Sensory rhodopsin transducer: how edits to a 72-residue minibinder change its predicted interface

The binder covers a strand-rich surface of sensory rhodopsin transducer, from Pseudomonadota. The middle of this surface is greasy and aromatic, with valine, isoleucine, phenylalanine, leucine and tyrosine side chains. Around it lie histidine and asparagine, and to one side a loop carries acidic residues. A binder therefore has to satisfy both a nonpolar centre and a polar, partly charged rim. Both the interfaces and the rankings described here come from scoring modelled complexes; nothing has been measured in the laboratory.

Target sequence: MSEALGKKVWAFPDAFLPAKGHPYKTTNHGDQFSHESLCIINYDKNSAEIVLDFLYEDQDPIENYIFTMKGKRSIHLRLDDIEINNQKLPREKPYSIVLKSNINVVAQLSRLDTTSEHNAFMTAMGWGSDV

Starting binder sequence: SELERVRDEFRARLDRPVEVSYSEAYGVYTLTVEIDDGSGHNDLRVLQMDAKKASEEAFIRRARRRVRELAR

Structure prediction before any mutation:
Amino acid sequence: MSEALGKKVWAFPDAFLPAKGHPYKTTNHGDQFSHESLCIINYDKNSAEIVLDFLYEDQDPIENYIFTMKGKRSIHLRLDDIEINNQKLPREKPYSIVLKSNINVVAQLSRLDTTSEHNAFMTAMGWGSDV
Amino acid sequence: SELERVRDEFRARLDRPVEVSYSEAYGVYTLTVEIDDGSGHNDLRVLQMDAKKASEEAFIRRARRRVRELAR
């Protein structure tokens, strides 16, 4: 039995936006600073409606962050660049991400930490669930 | 509608895919812009405001500022 690629619900228990840090030069694309990217593929031909909830240790969740992505596409959502109600997500505060989608997707979290002389990179696949 | 007119304005200014919408189910306004950063990646930039905390006019004003920043 062939199922559509991916799952409709994804969890990332350990997300963290480090302090901005110092510049880190990659190829020819200018300076990079600390950030996280939520990397999503939609292998379906139909668009996906995605809802993110952000959960914190010491404050109420930030819920219902909504966007769409086209079918047959790969995207990177820069979590350091999103804005909800005139505010960016707080840096230096542990959080978790729950991703919900109306169709199957695959999701991965990546982090660059440039707060020390030794830059740190991390990637983690989400934990997928059909609920 | 005003959001469709603004969406078309932003698409013309950035020459890139832009969506501007209101979700009745979740009560939020959303601006979405696809950015090609020259690396071959399609980056998605998203700005969202809760309609309980901001008017449509306030959202459009913030979104226009964001689009100016992206237009460089």

In the starting design, the binder's third strand, residues 43 to 50, does much of the work. Its Leu44 sits against the target's Phe67 and Ile75, Val46 against Tyr65, Phe67 and Leu77, and Gln48 against Tyr65. Backbone hydrogen bonds tie this strand to the target's His76, Glu83 and Asn85. Tyr26, in a loop, and Val28, on the second strand, cover the target's Ile66, and Tyr26 also reaches Val51 and Asn64. On the acidic side, binder Arg45 and Arg66 form salt bridges with Asp81, and Arg62 forms one with Glu83.

The first design makes one edit, His41 to Gln, in the loop before the third strand. Predicted binding is about the same, so the starting design remains the best design so far. His41 packs against the target's His76 and hydrogen-bonds to it; Gln41 keeps the packing but not the hydrogen bond. The salt bridge from binder Arg66 to Asp81 also disappears from the model. Gln is still polar and large enough to cover His76, which may be why so little changes.

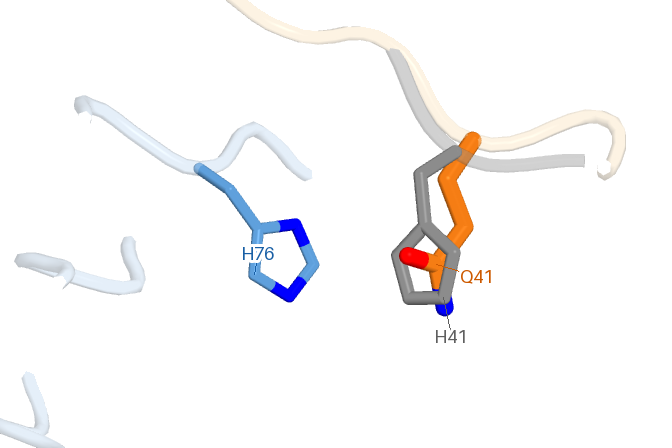
Close-up of His41 to Gln beside the target's His76, with the old side chain in gray, the new one in orange and the target's residue in blue. Here and below, any dashes link polar atoms that lie close in one sampled model; the text follows the consensus of the predictions, so the two can differ.

The next design combines Ser23 to Ala, on the first strand, with Leu47 to Asn, on the third. It ranks worse than the best design so far, and neither edit is kept. Ser23 has only a slight contact with the target's Ile66, while Leu47 packs against Glu83. After the edits, neither new side chain has a reliably modelled position. The shorter, polar Asn may cover Glu83 less well than Leu, but the two edits are not separated here.

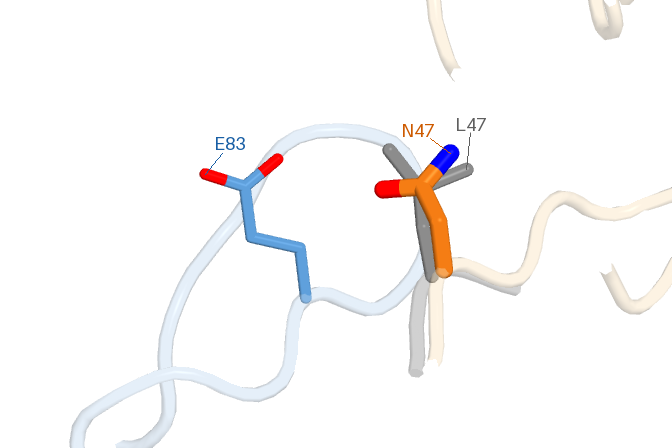
Close-up of Leu47 to Asn beside the target's Glu83.

Leu47 to His is then tried alone. The design ranks level with the best design so far, which stays as it was. The packing of Leu47 on the target's Glu83 is replaced by a hydrogen bond from His47 to the same residue, and binder Arg62 now also touches Asn86. A polar contact seems to stand in for a nonpolar one at this position, with no net gain.

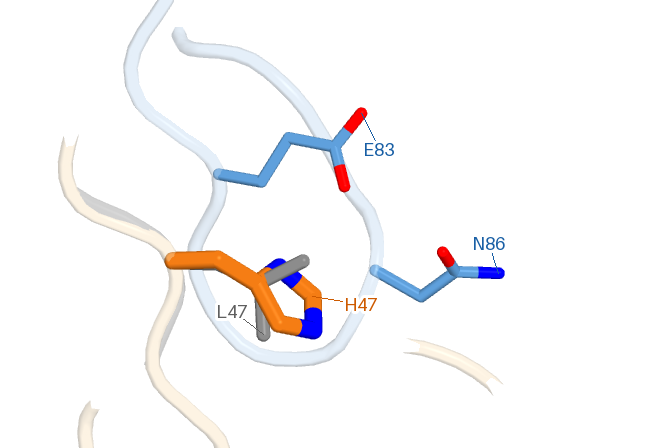
Close-up of Leu47 to His, with the target's Glu83 and Asn86.

Leu44 to His changes a residue near the start of the third strand. This design is predicted to bind worse, and Leu44 stays. Leu44 packs on the target's Phe67 and Ile75 and shares a backbone hydrogen bond with His76. His44 is not placed with confidence, and those contacts are no longer seen. A likely reason is that the more polar ring suits this nonpolar pocket less well than Leu.

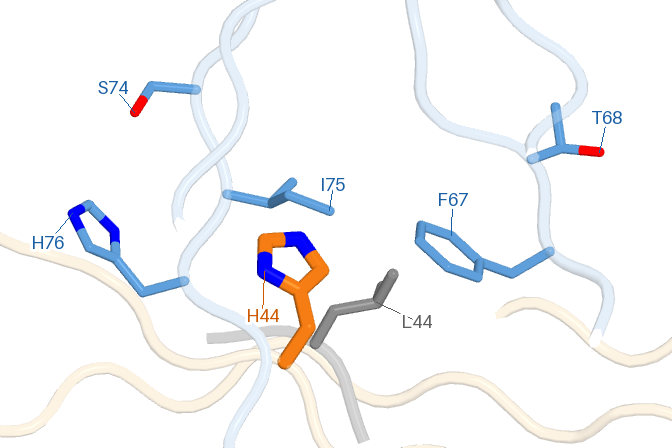
Close-up of Leu44 to His, with the target's Phe67, Thr68, Ser74, Ile75 and His76.

Asp43 to Met is the edit one position earlier. Predicted binding is stronger, and Met43 is carried forward in a new best design so far. Asp43 makes only a slight contact with the target's His76, whereas Met43 packs on both His76 and Arg78. Binder Asp37 also gains a salt bridge with Arg78, while Ser39 lets go of His29. The longer, nonpolar side chain probably helps by covering more of the target.

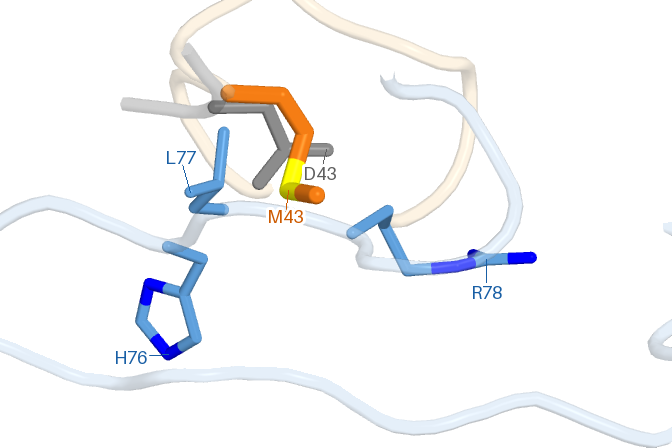
Close-up of Asp43 to Met, with the target's His76, Leu77 and Arg78.

Two edits on the third strand come together next, Arg45 to His and Gln48 to Phe. The design is superior by the score, and both are carried forward. His45 replaces a salt bridge to the target's Asp81 with a hydrogen bond. Phe48 keeps the backbone hydrogen bonds to Glu83 and Asn85 and spreads over Tyr65, Ile66, Phe67 and Ile84, where Gln48 packed only on Tyr65. Nearby, binder Val28 shifts from Ile66 to Tyr65, and the Thr30 side chain hydrogen-bonds to the backbone of Ile66. The salt bridge from Asp37 to Arg78 is lost. The wider nonpolar contact of Phe48 is a plausible source of the gain, though the pair was not split.

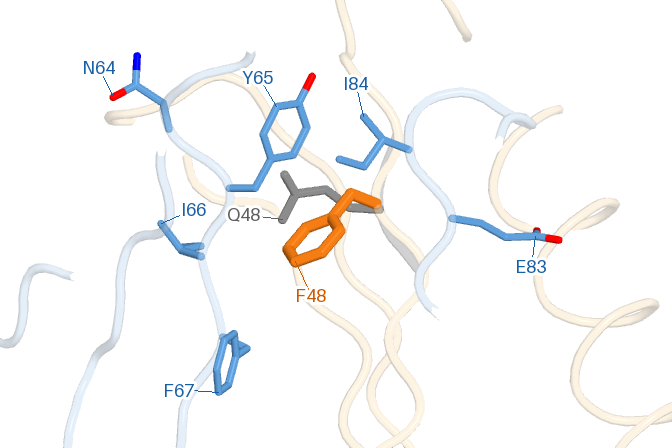
Close-up of Gln48 to Phe, with the target's Asn64, Tyr65, Ile66, Phe67, Glu83 and Ile84.

Tyr26 to Val and Asp50 to Leu are tried as a pair. Predicted binding is far weaker, and both original residues stay. Tyr26 packs on the target's Val51, Asn64 and Ile66, and the backbone of Asp50 hydrogen-bonds to Asn85. Neither Val26 nor Leu50 has a dependable position in the model. The pair removes an aromatic ring and a charged, polar side chain at once, so the loss cannot be assigned to either.

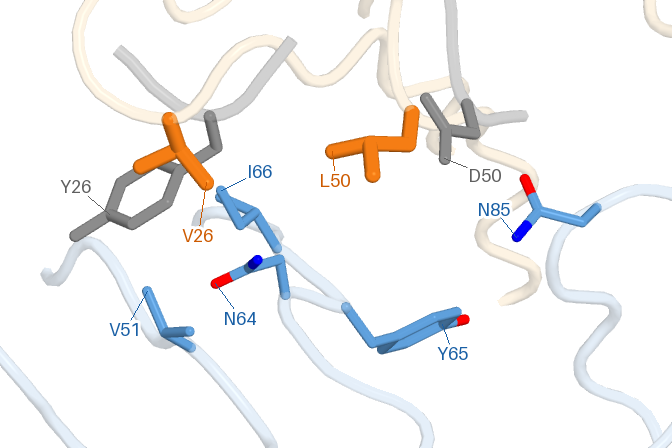
Close-up of Tyr26 to Val and Asp50 to Leu, with the target's Val51, Asn64, Tyr65, Ile66 and Asn85.

Lys53 to Gln changes a loop residue just past the third strand. The design ranks better, and Gln53 joins the best design so far. Lys53 hardly meets the target's Asn85, while Gln53 packs on it. The side chain of binder Asp50 now hydrogen-bonds to Tyr65 and Asn85, and His45 packs on Asp81. An uncharged polar side chain may simply sit better beside Asn85.

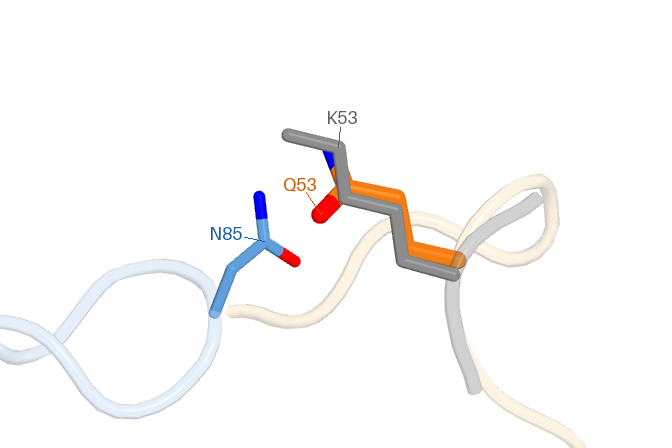
Close-up of Lys53 to Gln beside the target's Asn85.

Val28 to Ser follows, on the second strand. This edit is expected to reduce affinity greatly, and Val28 is kept. Val28 packs on the target's Tyr65; Ser28 has only a slight contact with Ile66. The Asp50 hydrogen bonds to Tyr65 and Asn85 vanish too, and new contacts from Val46 to Tyr65 and Phe48 to Asn64 do not make up for this. Ser is smaller and more polar than Val, which probably leaves the nonpolar surface poorly covered.

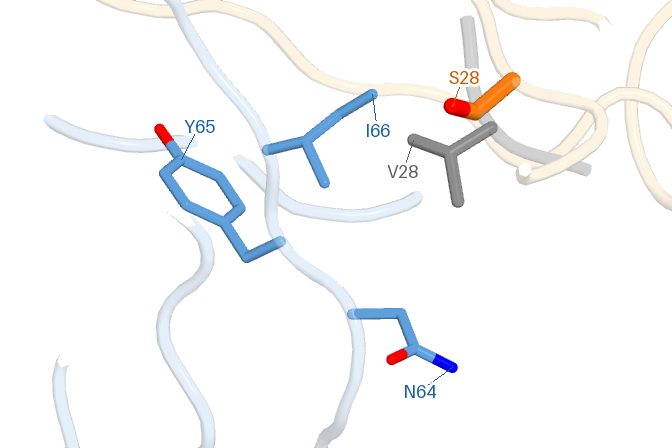
Close-up of Val28 to Ser, with the target's Asn64, Tyr65 and Ile66.

His41 to Gln returns, now paired with Leu47 to Ile. Predicted binding is stronger, and both edits enter the best design so far. The contacts do not explain why. Gln41 touches the target's His76 less than His41 did, residue 47 has only a slight contact with Glu83 before and after, and His45 no longer packs on Asp81. The one gain is binder Pro17 packing on Lys70.

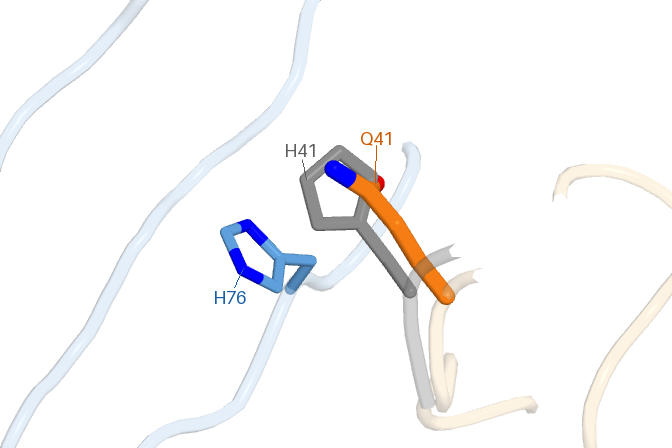
Close-up of His41 to Gln beside the target's His76.

The next design joins Gln41 to Glu with Met49 to Lys. It is far inferior by the score, and neither is kept. Gln41 lightly touches the target's His76, and Met49 lightly touches Asn85 and Asn86. Glu41 and Lys49 are both left without a confident position. Each edit adds a charge with no clear partner in the model, which may be costly, but their shares in the loss are unknown.

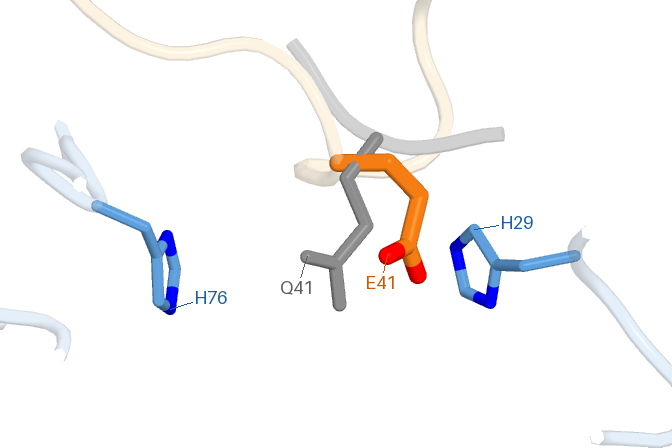
Close-up of Gln41 to Glu, with the target's His29 and His76.

Phe48 to Ser is tested alone. The design ranks far worse, and Phe48 remains. Ser48 keeps the backbone hydrogen bonds to the target's Glu83 and Asn85 and still packs on Tyr65, but loses Ile66, Phe67 and Ile84. Val28 and Asp50 also lose contact with Tyr65, while Val46 gains contacts there and on Phe67. With the strand pairing intact, the missing nonpolar ring is the likeliest cause.

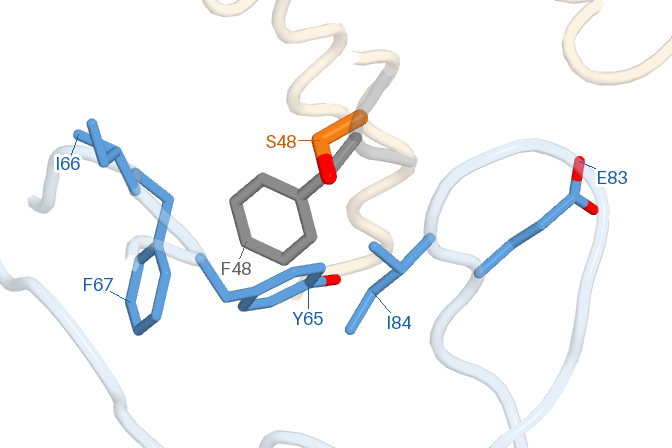
Close-up of Phe48 to Ser, with the target's Tyr65, Ile66, Phe67, Glu83 and Ile84.

Tyr26 to Leu revisits the loop position by itself. Predicted binding is essentially unchanged, so Tyr26 stays in the best design so far. Leu26 still packs on the target's Asn64 and Ile66 but not on Val51, and Pro17 loses Lys70. A sizeable nonpolar side chain appears to be enough here, even without an aromatic ring.

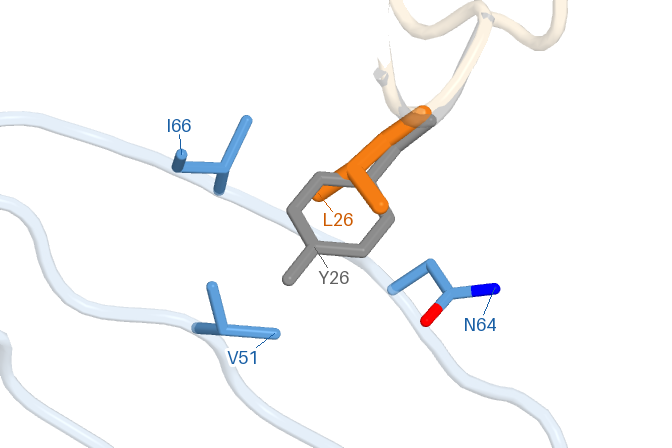
Close-up of Tyr26 to Leu, with the target's Val51, Asn64 and Ile66.

Tyr26 to Thr is then combined with Gln41 to Asp. The design is predicted to bind worse, and both edits are dropped. Thr26 keeps only the target's Asn64, giving up Val51 and Ile66. Asp41 packs on His76, more than Gln41 does, yet Phe48 loses Phe67. The small Thr probably covers too little, although the part played by Asp41 is not isolated.

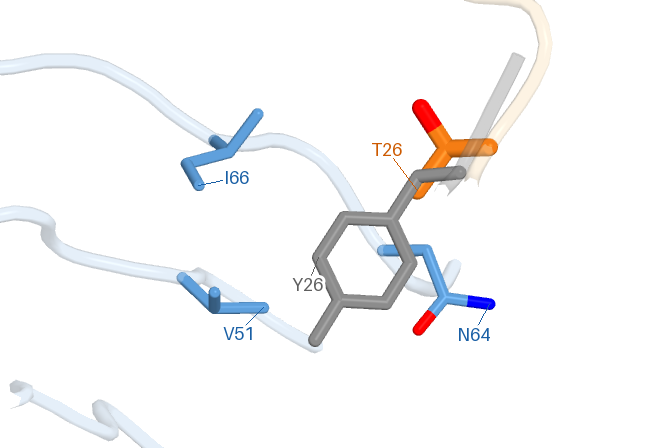
Close-up of Tyr26 to Thr, with the target's Val51, Asn64 and Ile66.

Phe48 to Met and Asp50 to Ile are made together. Predicted binding is much weaker, and neither is carried forward. Met48 packs on the target's Asn64, Tyr65 and Ile84 but misses Ile66 and Phe67, and its backbone bond to Glu83 is gone. Ile50 loses the hydrogen bonds of Asp50 to Tyr65 and Asn85. A nonpolar side chain cannot replace those polar contacts, which may account for part of the loss.

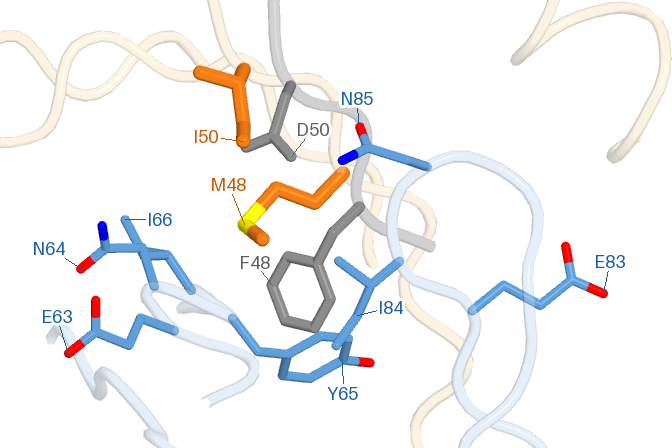
Close-up of Phe48 to Met and Asp50 to Ile, with the target's Glu63, Asn64, Tyr65, Ile66, Glu83, Ile84 and Asn85.

Pro17 to Ile and Phe48 to Tyr form the next pair. The design ranks far worse, and Pro17 and Phe48 stay. Ile17 still packs on the target's Lys70. Tyr48 keeps its ring, its backbone bonds to Glu83 and Asn85, and its packing on Tyr65 and Ile84. Its side chain adds a hydrogen bond to the backbone of Asn64, but contact with Ile66 and Phe67 is lost. The added hydroxyl may suit this nonpolar spot poorly, though Ile17 could also contribute.

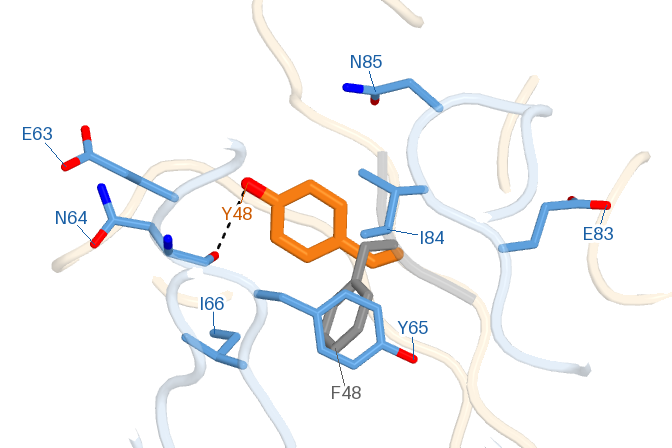
Close-up of Phe48 to Tyr, with the target's Glu63, Asn64, Tyr65, Ile66, Glu83, Ile84 and Asn85.

Tyr26 to His is another single edit in the loop. It leaves predicted binding about level, and Tyr26 is retained. Like Leu26, His26 packs on the target's Asn64 and Ile66 but not Val51, and Pro17 again loses Lys70. Holding Asn64 and Ile66 seems to matter more here than reaching Val51.

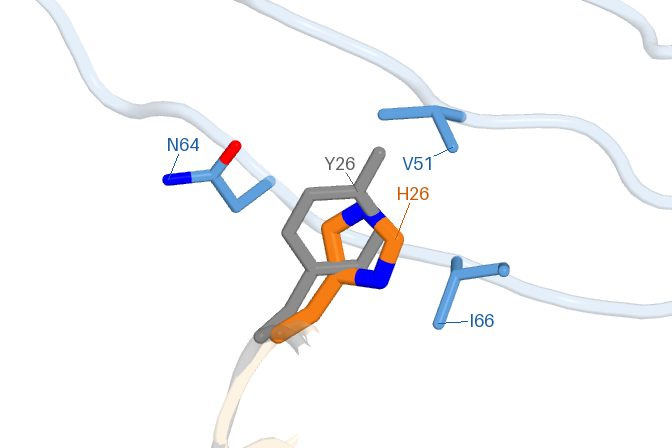
Close-up of Tyr26 to His, with the target's Val51, Asn64 and Ile66.

Glu19 to Arg, on the first strand, is paired with Phe48 to Arg. This design is expected to bind far worse, and neither edit is kept. Arg19 gains a hydrogen bond to the target's Thr68. Arg48 hydrogen-bonds to the backbone of Glu63 and Asn64 but packs only on Tyr65, losing Ile66, Phe67 and Ile84. Placing a charge where a nonpolar ring sat is a likely problem, and the new hydrogen bonds do not offset it.

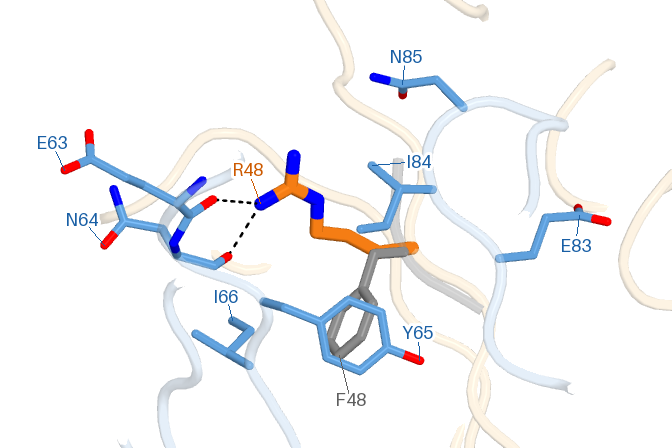
Close-up of Phe48 to Arg, with the target's Glu63, Asn64, Tyr65, Ile66, Glu83, Ile84 and Asn85.

The overall best is therefore the design carrying Gln41, Met43, His45, Ile47, Phe48 and Gln53. It ranks far better than the starting design, and its interface is modelled with confidence.

Final binder sequence: SELERVRDEFRARLDRPVEVSYSEAYGVYTLTVEIDDGSGQNMLHVIFMDAKQASEEAFIRRARRRVRELAR

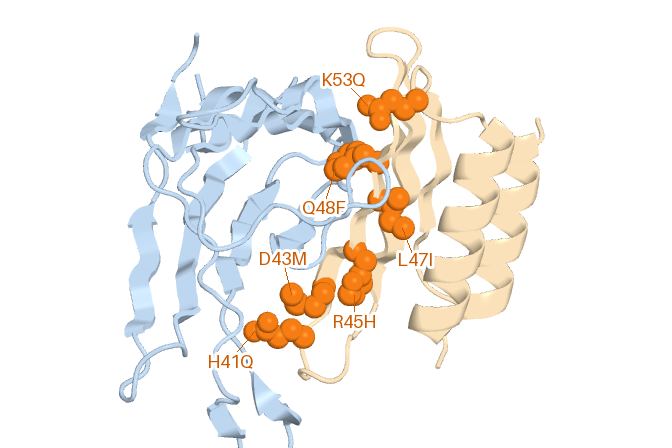
The whole final complex, with the target in pale blue, the binder in pale orange and the side chains that differ from the start as orange spheres.

Taken together, the predictions favor a binder that lays a nonpolar strand across the target's Tyr65, Ile66, Phe67, Ile75 and Ile84 and keeps polar groups at the edges. Position 48 asks for Phe: Ser alone is far worse, and Met, Tyr and Arg are far worse in pairs, all with less contact on Ile66 and Phe67. Leu at 44 and Val at 28 are also favored, since a polar replacement at either one lowers the ranking. Position 26 tolerates Tyr, Leu or His, which all cover Asn64 and Ile66; the smaller Val and Thr appear only in weaker pairs.

At the rim, Met43 over His76 and Arg78 and Gln53 beside Asn85 are each supported by a single edit. Asp50 is best left alone, because its polar contacts with Tyr65 and Asn85 are lost in both pairs that replace it with a nonpolar residue. His45 facing Asp81 belongs to a winning pair, so its own value is uncertain. So is that of Ile47, while Gln41 is neutral when first tried alone. Acidic residues at 41 appear only in losing pairs, which is a reason for caution rather than a rule. Above all, the predictions advise against trading nonpolar contact at the centre for a new hydrogen bond or charge.